The target is the toxin HicA: MKAAALLVRIRTKRQNVRFSDFVALIQALGFARDRQRGSHVAYHHACGAVLNIQNAGGEAKPYQIIQLLHVVDACGLKLK

The starting nanobody, numbered sequentially along its chain: EVQLVESGGGLVQAGGSLRLSCVASGINANIIFTAWYRQPPGNERDWVATIYRGETFYADSVKGRFTVSRDNAKNTLYLQMNSLEPEDTATYYCWDNLKNIWGQGTLVTVSS

Predicted starting complex, target first:
Amino acid sequence: MKAAALLVRIRTKRQNVRFSDFVALIQALGFARDRQRGSHVAYHHACGAVLNIQNAGGEAKPYQIIQLLHVVDACGLKLK
Amino acid sequence: EVQLVESGGGLVQAGGSLRLSCVASGINANIIFTAWYRQPPGNERDWVATIYRGETFYADSVKGRFTVSRDNAKNTLYLQMNSLEPEDTATYYCWDNLKNIWGQGTLVTVSS
Repeated sequence: MKAAALLVRIRTKRQNVRFSDFVALIQALGFARDRQRGSHVAYHHACGAVLNIQNAGGEAKPYQIIQLLHVVDACGLKLK
Repeated sequence: EVQLVESGGGLVQAGGSLRLSCVASGINANIIFTAWYRQPPGNERDWVATIYRGETFYADSVKGRFTVSRDNAKNTLYLQMNSLEPEDTATYYCWDNLKNIWGQGTLVTVSS
């Protein structure tokens, strides 16, 4: 799914989001991978925000998607 | 800057209840808290619960036993923990991912 379409979808439908699509979206929004500790990976943004995400059987968990939406709204993130 | 301070931890017997609080204070303390995490002894920090715009989300291990809530007037995040089990023993942290701020944590010990 293209990043722009996924960004719209996750406002209302946070189930069945492929982890690879979610990672592509957060990178398109300007997040950079920081480190991995066990199953968790931190991504940081120049606005100061962090996402702590985990691949759950190939899917993104709804609470991780909410972490992203919080930052999008608060920092005014846009797709480049 | 902004500080997050957790409180309400302690020693409780299995089956008991505790309520944790996380208060934001300091200059520009109007940030929004969204999550509780916990770190069991010798383990990595794990997600517990999130509240955002009235929606609540819980880790499977705590569903039905824990309730996250917010008091915007007091700039406070709460975690009501019921039916506590020894596996709930951990240091509990609140986290604001927008500013990447963690509290110092409050220890919860559940004895059998």

Every structure and binding effect described here comes from a computer prediction, and none was measured.

## Mutant 1: L98D

The change L98D, in CDR3, ranks far lower than the starting design. The binder's Leu98 rests against target Ala74 and shares a backbone hydrogen bond with target Ala49. With aspartate there, the model cannot place the nanobody reliably. A likely reason is the cost of stripping water from a charge beside a nonpolar surface. Leucine stays.

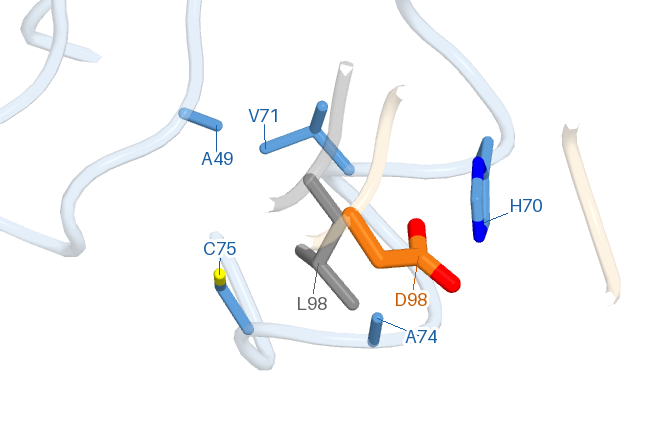
L98D laid onto the earlier pose, with the old side chain gray, the new one orange, and target Ala49, His70, Val71, Ala74 and Cys75 blue. The close-ups each come from a single predicted structure, whose polar contacts are dashed; only those that persist from model to model count as bonds in the text.

## Mutant 2: N100P

With N100P, also in CDR3, the modelled interface deteriorates. Proline touches target Val50 just as asparagine does, but other contacts suffer. Binder Trp95 leaves target Asn52 and Gln67, and binder Asn97 loses its hydrogen bond to the Gln67 backbone. Proline's rigid ring may distort the loop that positions them, and the change is dropped.

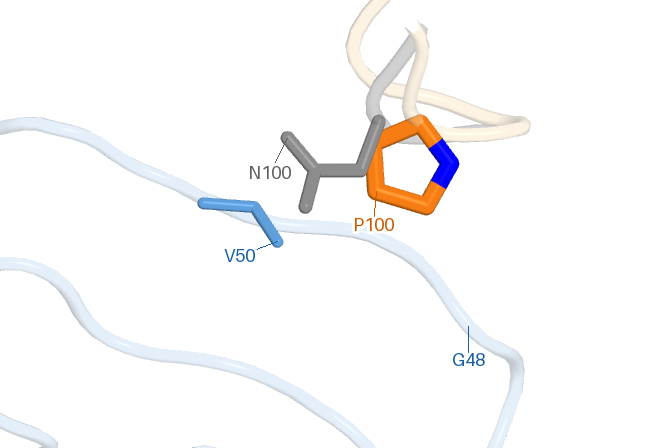
N100P beside target Gly48 and Val50.

## Mutant 3: F57L

F57L, in CDR2, is predicted to bind far better. Binder Phe57 lies against Pro62 and Ile66 on a target helix, whereas leucine keeps Pro62 and meets Tyr63 in place of Ile66. Both side chains are hydrophobic, so the smaller, branched one probably fits this surface more easily than a flat ring. This mutant becomes the current lead.

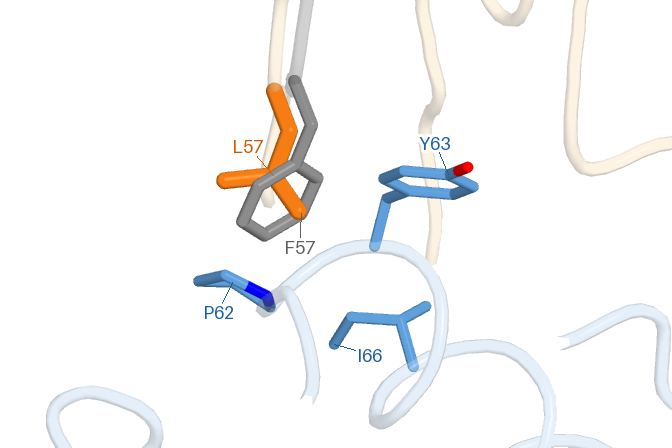
F57L with target Pro62, Tyr63 and Ile66.

## Mutant 4: N100Q

N100Q is predicted to be very damaging. Binder Asn100 sits against target Val50, and the glutamine mutant has no dependable docked position. The amide group is the same, only one carbon farther out, so length may matter here, although the contacts do not explain so large a loss. The current lead stands.

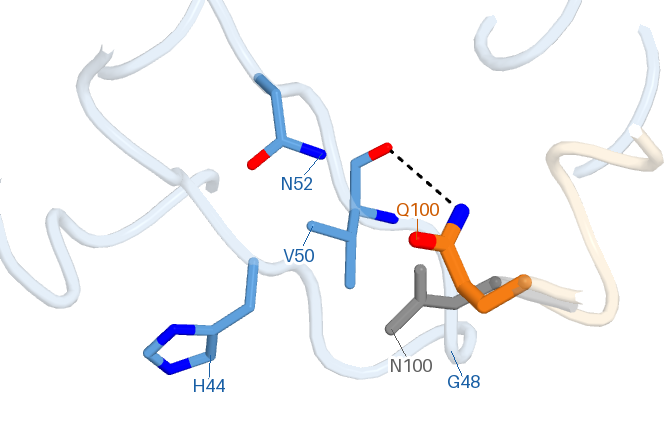
N100Q near target His44, Gly48, Val50 and Asn52.

## Mutant 5: N100D

N100D ranks level with the current lead. Aspartate keeps the contact with target Val50, while binder Leu98 gains target Val71 and binder Asn97 stops leaning on target Gln67. Aspartate is nearly the same shape as asparagine, so, taken with proline and glutamine, it suggests that position 100 cares more about geometry than charge. Asparagine is retained.

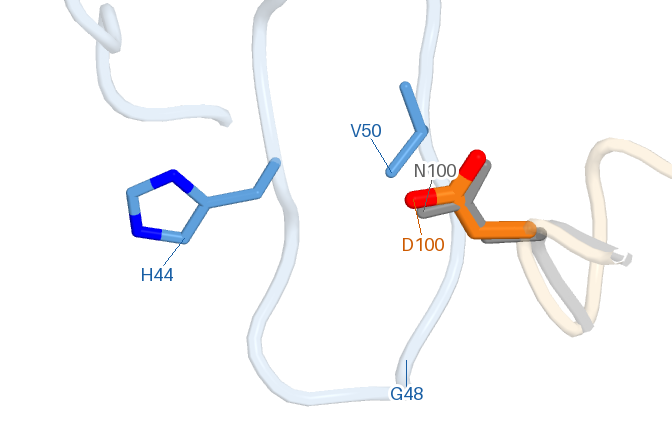
N100D near target His44, Gly48 and Val50.

## Mutant 6: E55T

The modelled interaction gets much weaker with E55T, in CDR2. Binder Glu55 forms a salt bridge, a pairing of opposite charges, with Arg14 on a target loop. Threonine is short and neutral and cannot make that bridge, which may be why the mutant's placement becomes uncertain. It is set aside.

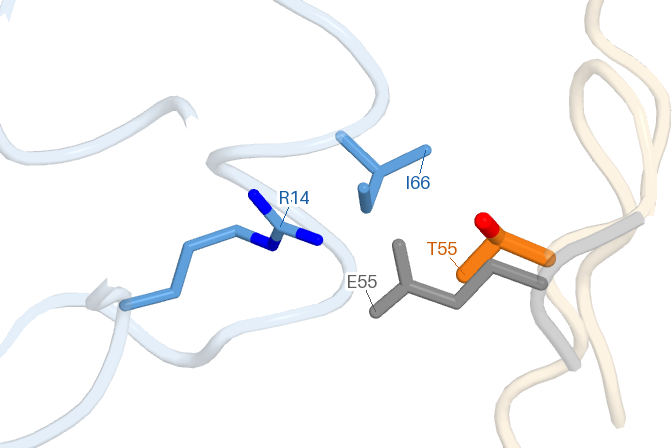
E55T laid onto the earlier pose, with target Arg14 and Ile66.

## Mutant 7: L57Y

L57Y ranks lower than the current lead. Tyrosine hydrogen-bonds to target Arg14 and, like the original phenylalanine, touches Pro62 and Ile66 but not Tyr63. Binder Leu98 also gains target Val71, while binder Asn97 eases away from target Gln67. The new hydrogen bond apparently cannot pay for putting a ring back here, so leucine remains.

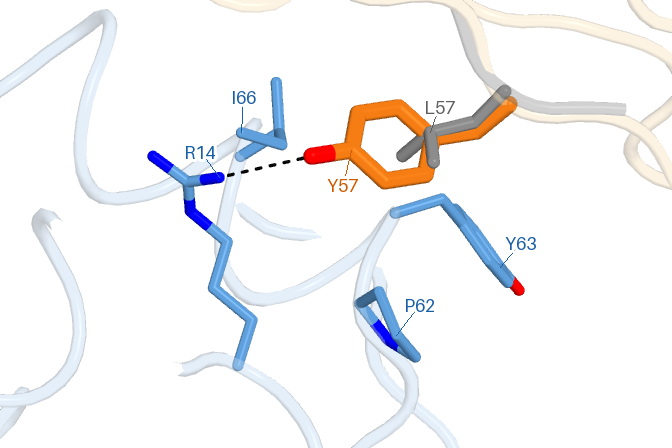
L57Y among target Arg14, Pro62, Tyr63 and Ile66.

## Mutant 8: R53Y

R53Y, in CDR2, is predicted to be tolerated, with no real gain or loss. Binder Arg53 forms a salt bridge with target Asp73, which tyrosine only grazes, and binder Leu57 picks up target Ile66. This bridge seems dispensable, so salt bridges need to be judged individually. The current lead keeps its arginine.

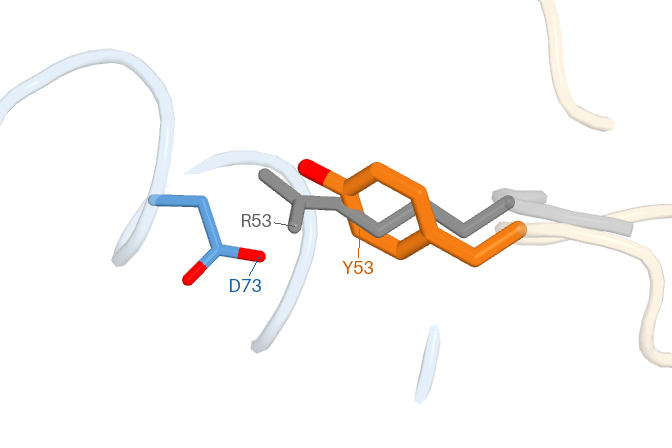
R53Y beside target Asp73.

## Mutant 9: N97P

N97P, in CDR3, is predicted to bind worse. Binder Asn97 pairs backbone to backbone with target Val50, hydrogen-bonds to His70 and the backbones of Val50 and Gln67, and leans on Gln67. Proline keeps only the backbone pairing and adds contact with Val71.

Elsewhere, binder Leu57 gains target Ile66 and binder Leu98 gains target Val71, while binder Trp95 loses target Asn52. The extra nonpolar contact seems a poor exchange for the asparagine's hydrogen bonds, and the change is discarded.

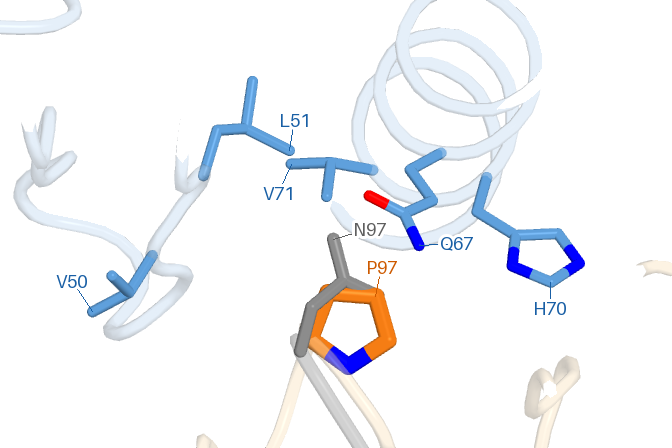
N97P with target Val50, Leu51, Gln67, His70 and Val71.

## Mutant 10: L98K

L98K ranks far below the current lead. Binder Leu98 offers target Ala74 a hydrocarbon surface, and with lysine the model finds no convincing arrangement of the two proteins. Since both charges have now fared badly here, the trouble is probably charge itself in a nonpolar site. Lysine is not adopted.

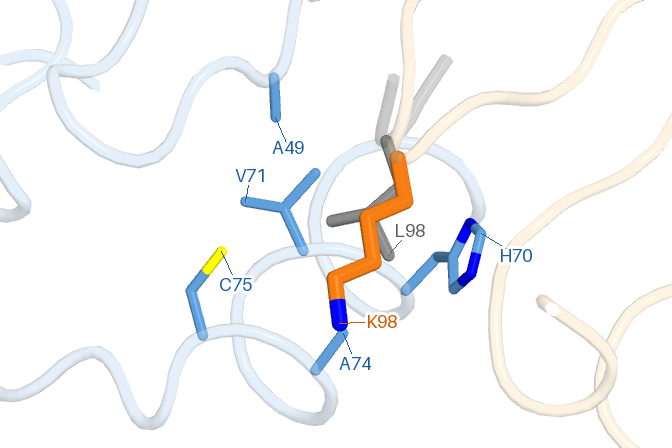
L98K laid onto the earlier pose, with target Ala49, His70, Val71, Ala74 and Cys75.

## Mutant 11: E55W

Under E55W, the modelled interface deteriorates sharply. Tryptophan merely brushes target Arg14, where glutamate makes a salt bridge, and binder Asn97 no longer leans on target Gln67. Aromatic rings can stack against arginine, but this one does not appear to replace the charge pairing. Glutamate is kept.

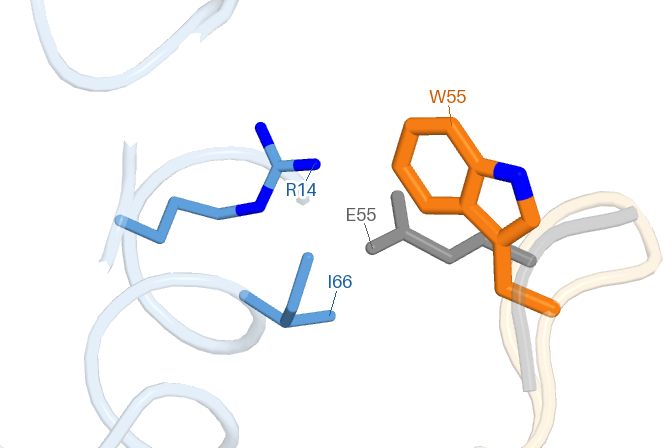
E55W near target Arg14 and Ile66.

## Mutant 12: N97G

N97G is predicted to bind far worse. Glycine removes the binder side chain that bonds to target Val50, Gln67 and His70, and the complex is no longer modelled with confidence. Proline also lacks the amide but costs less, perhaps because it fills some of the space and holds the loop firm, whereas glycine loosens it. The current lead is unchanged.

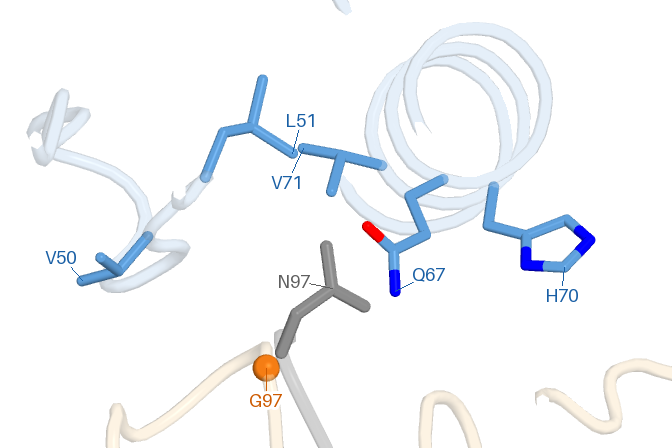
N97G with target Val50, Leu51, Gln67, His70 and Val71.

## Mutant 13: E55P

E55P is predicted to be severely damaging. The salt bridge from binder Glu55 to target Arg14 cannot form, and no trustworthy binding position emerges. Proline may also strain CDR2, but threonine, tryptophan and proline all lack the negative charge, which is the simplest explanation for their large losses. Glu55 stays.

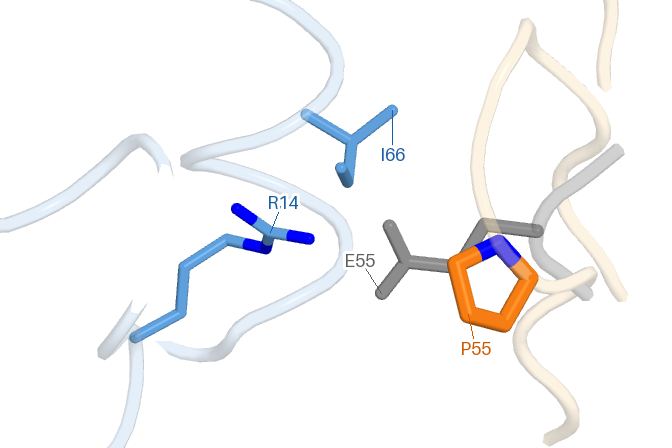
E55P laid onto the earlier pose, with target Arg14 and Ile66.

## Mutant 14: T34V

T34V, in CDR1, leaves the modelled interaction about as strong as before. Binder Thr34 touches target His70, while valine, similar in shape but without the hydroxyl, has no persistent contact with the target. Binder Leu57 gains target Ile66. The threonine's contact appears to contribute little, and the change is not carried forward.

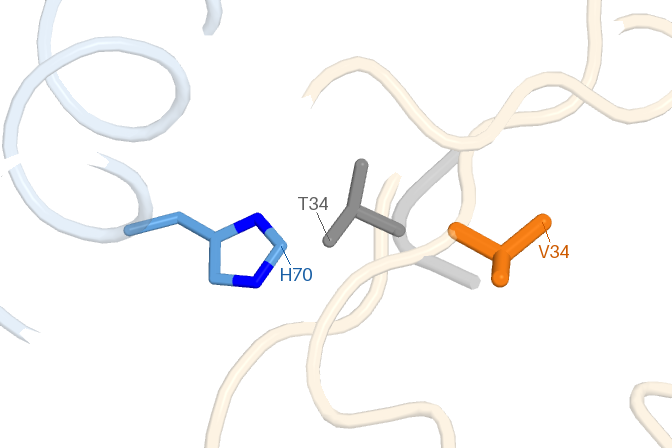
T34V near target His70.

## Mutant 15: L98V

With L98V, the modelled interface improves. Valine preserves the backbone hydrogen bond to target Ala49 and the contact with Ala74, and also settles against His70 and Val71. Unlike aspartate and lysine it is nonpolar, and its compact shape probably nestles against the target helix better than leucine's. This mutant, carrying F57L and L98V, is now the current lead.

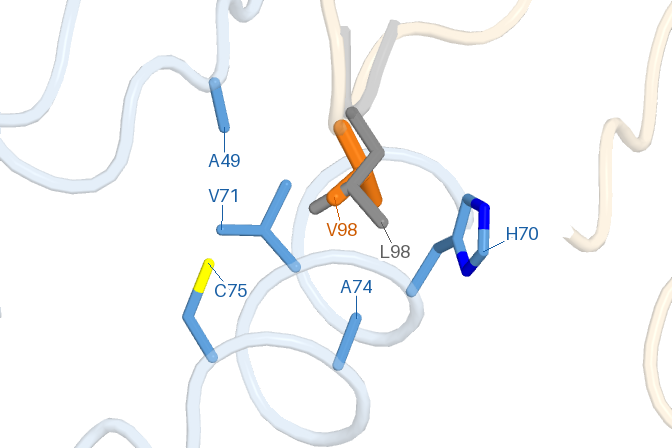
L98V among target Ala49, His70, Val71, Ala74 and Cys75.

## Mutant 16: L57F

L57F, which restores the original residue, ranks far lower. Binder Leu57 touches target Pro62 and Tyr63, whereas phenylalanine now reaches only Ile66. Leucine's advantage thus holds with either leucine or valine at binder position 98, supporting the idea that a ring fits poorly here. The reversal is dropped.

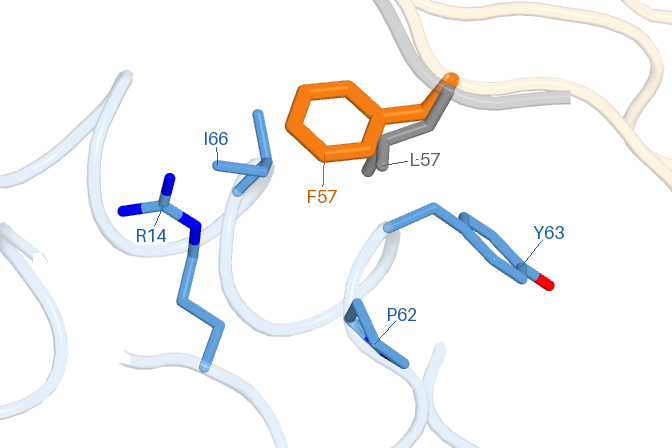
L57F with target Arg14, Pro62, Tyr63 and Ile66.

## Mutant 17: I32A

The modelled interaction gets much stronger with I32A, in CDR1. Binder Ile32 lies against target His70 and hydrogen-bonds to it through its backbone, while alanine hardly reaches it.

The gains appear at other binder residues: Phe33 now lies against target His70 and Ala74, and Tyr52 hydrogen-bonds to target Arg11. Meanwhile binder Thr34 loses target His70, and binder Leu57 loses target Tyr63. Trimming the isoleucine plausibly lets CDR1 shift and present its phenylalanine instead. This mutant takes over as the current lead.

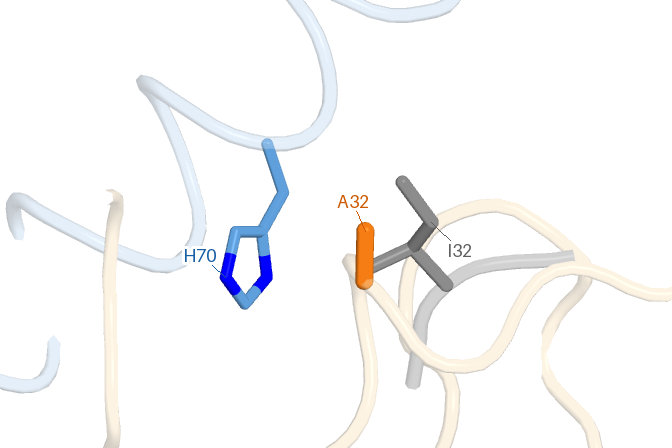
I32A beside target His70.

## Mutant 18: F33I

F33I, in CDR1, is predicted to bind worse. Binder Phe33 covers target His70 and Ala74 and hydrogen-bonds to His70 through its backbone. Isoleucine makes no lasting contact, and the bond from binder Tyr52 to target Arg11 disappears too. This fits the idea that the ring supports the arrangement seen after I32A, and phenylalanine is retained.

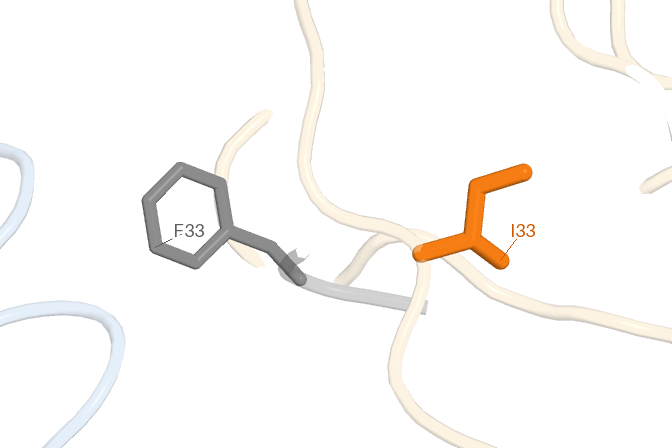
F33I, with the old binder laid onto the new pose and no target residue close enough to draw.

## The final design and what HicA favors

The best design overall is mutant 17, which combines I32A, F57L and L98V. It ranks far higher than the starting nanobody, and its interface is predicted with confidence.

Its sequence is: EVQLVESGGGLVQAGGSLRLSCVASGINANIAFTAWYRQPPGNERDWVATIYRGETLYADSVKGRFTVSRDNAKNTLYLQMNSLEPEDTATYYCWDNVKNIWGQGTLVTVSS

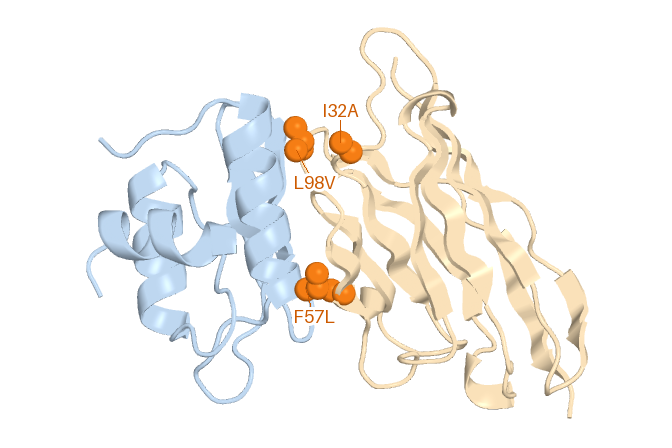
The final complex, with the target pale blue, the binder pale orange and the side chains that differ from the start as orange spheres.

The predictions favor a binder that covers the target helix from Pro62 to Ala74 while pairing CDR3 with the strand at Ala49 and Val50. The nonpolar contacts depend on fit. They favor leucine at binder position 57, against target Pro62 and Ile66, and valine at 98, against target His70, Val71 and Ala74. In CDR1 they favor a small residue at 32 beside an aromatic ring at 33.

The polar anchors appear to be binder Glu55, facing target Arg14, and binder Asn97, linking target Val50, Gln67 and His70. Position 100 suits asparagine or aspartate, while 34 and 53 each tolerate the one alternative tried. Binder Tyr37, Glu44, Trp47, Thr50, Tyr52 and Trp95 also contact the target, but their importance is untested.

The predictions argue against charge at binder position 98, aromatic rings at 57, isoleucine at 32 or 33, proline or glycine at 97, proline or glutamine at 100, and giving up the negative charge at 55.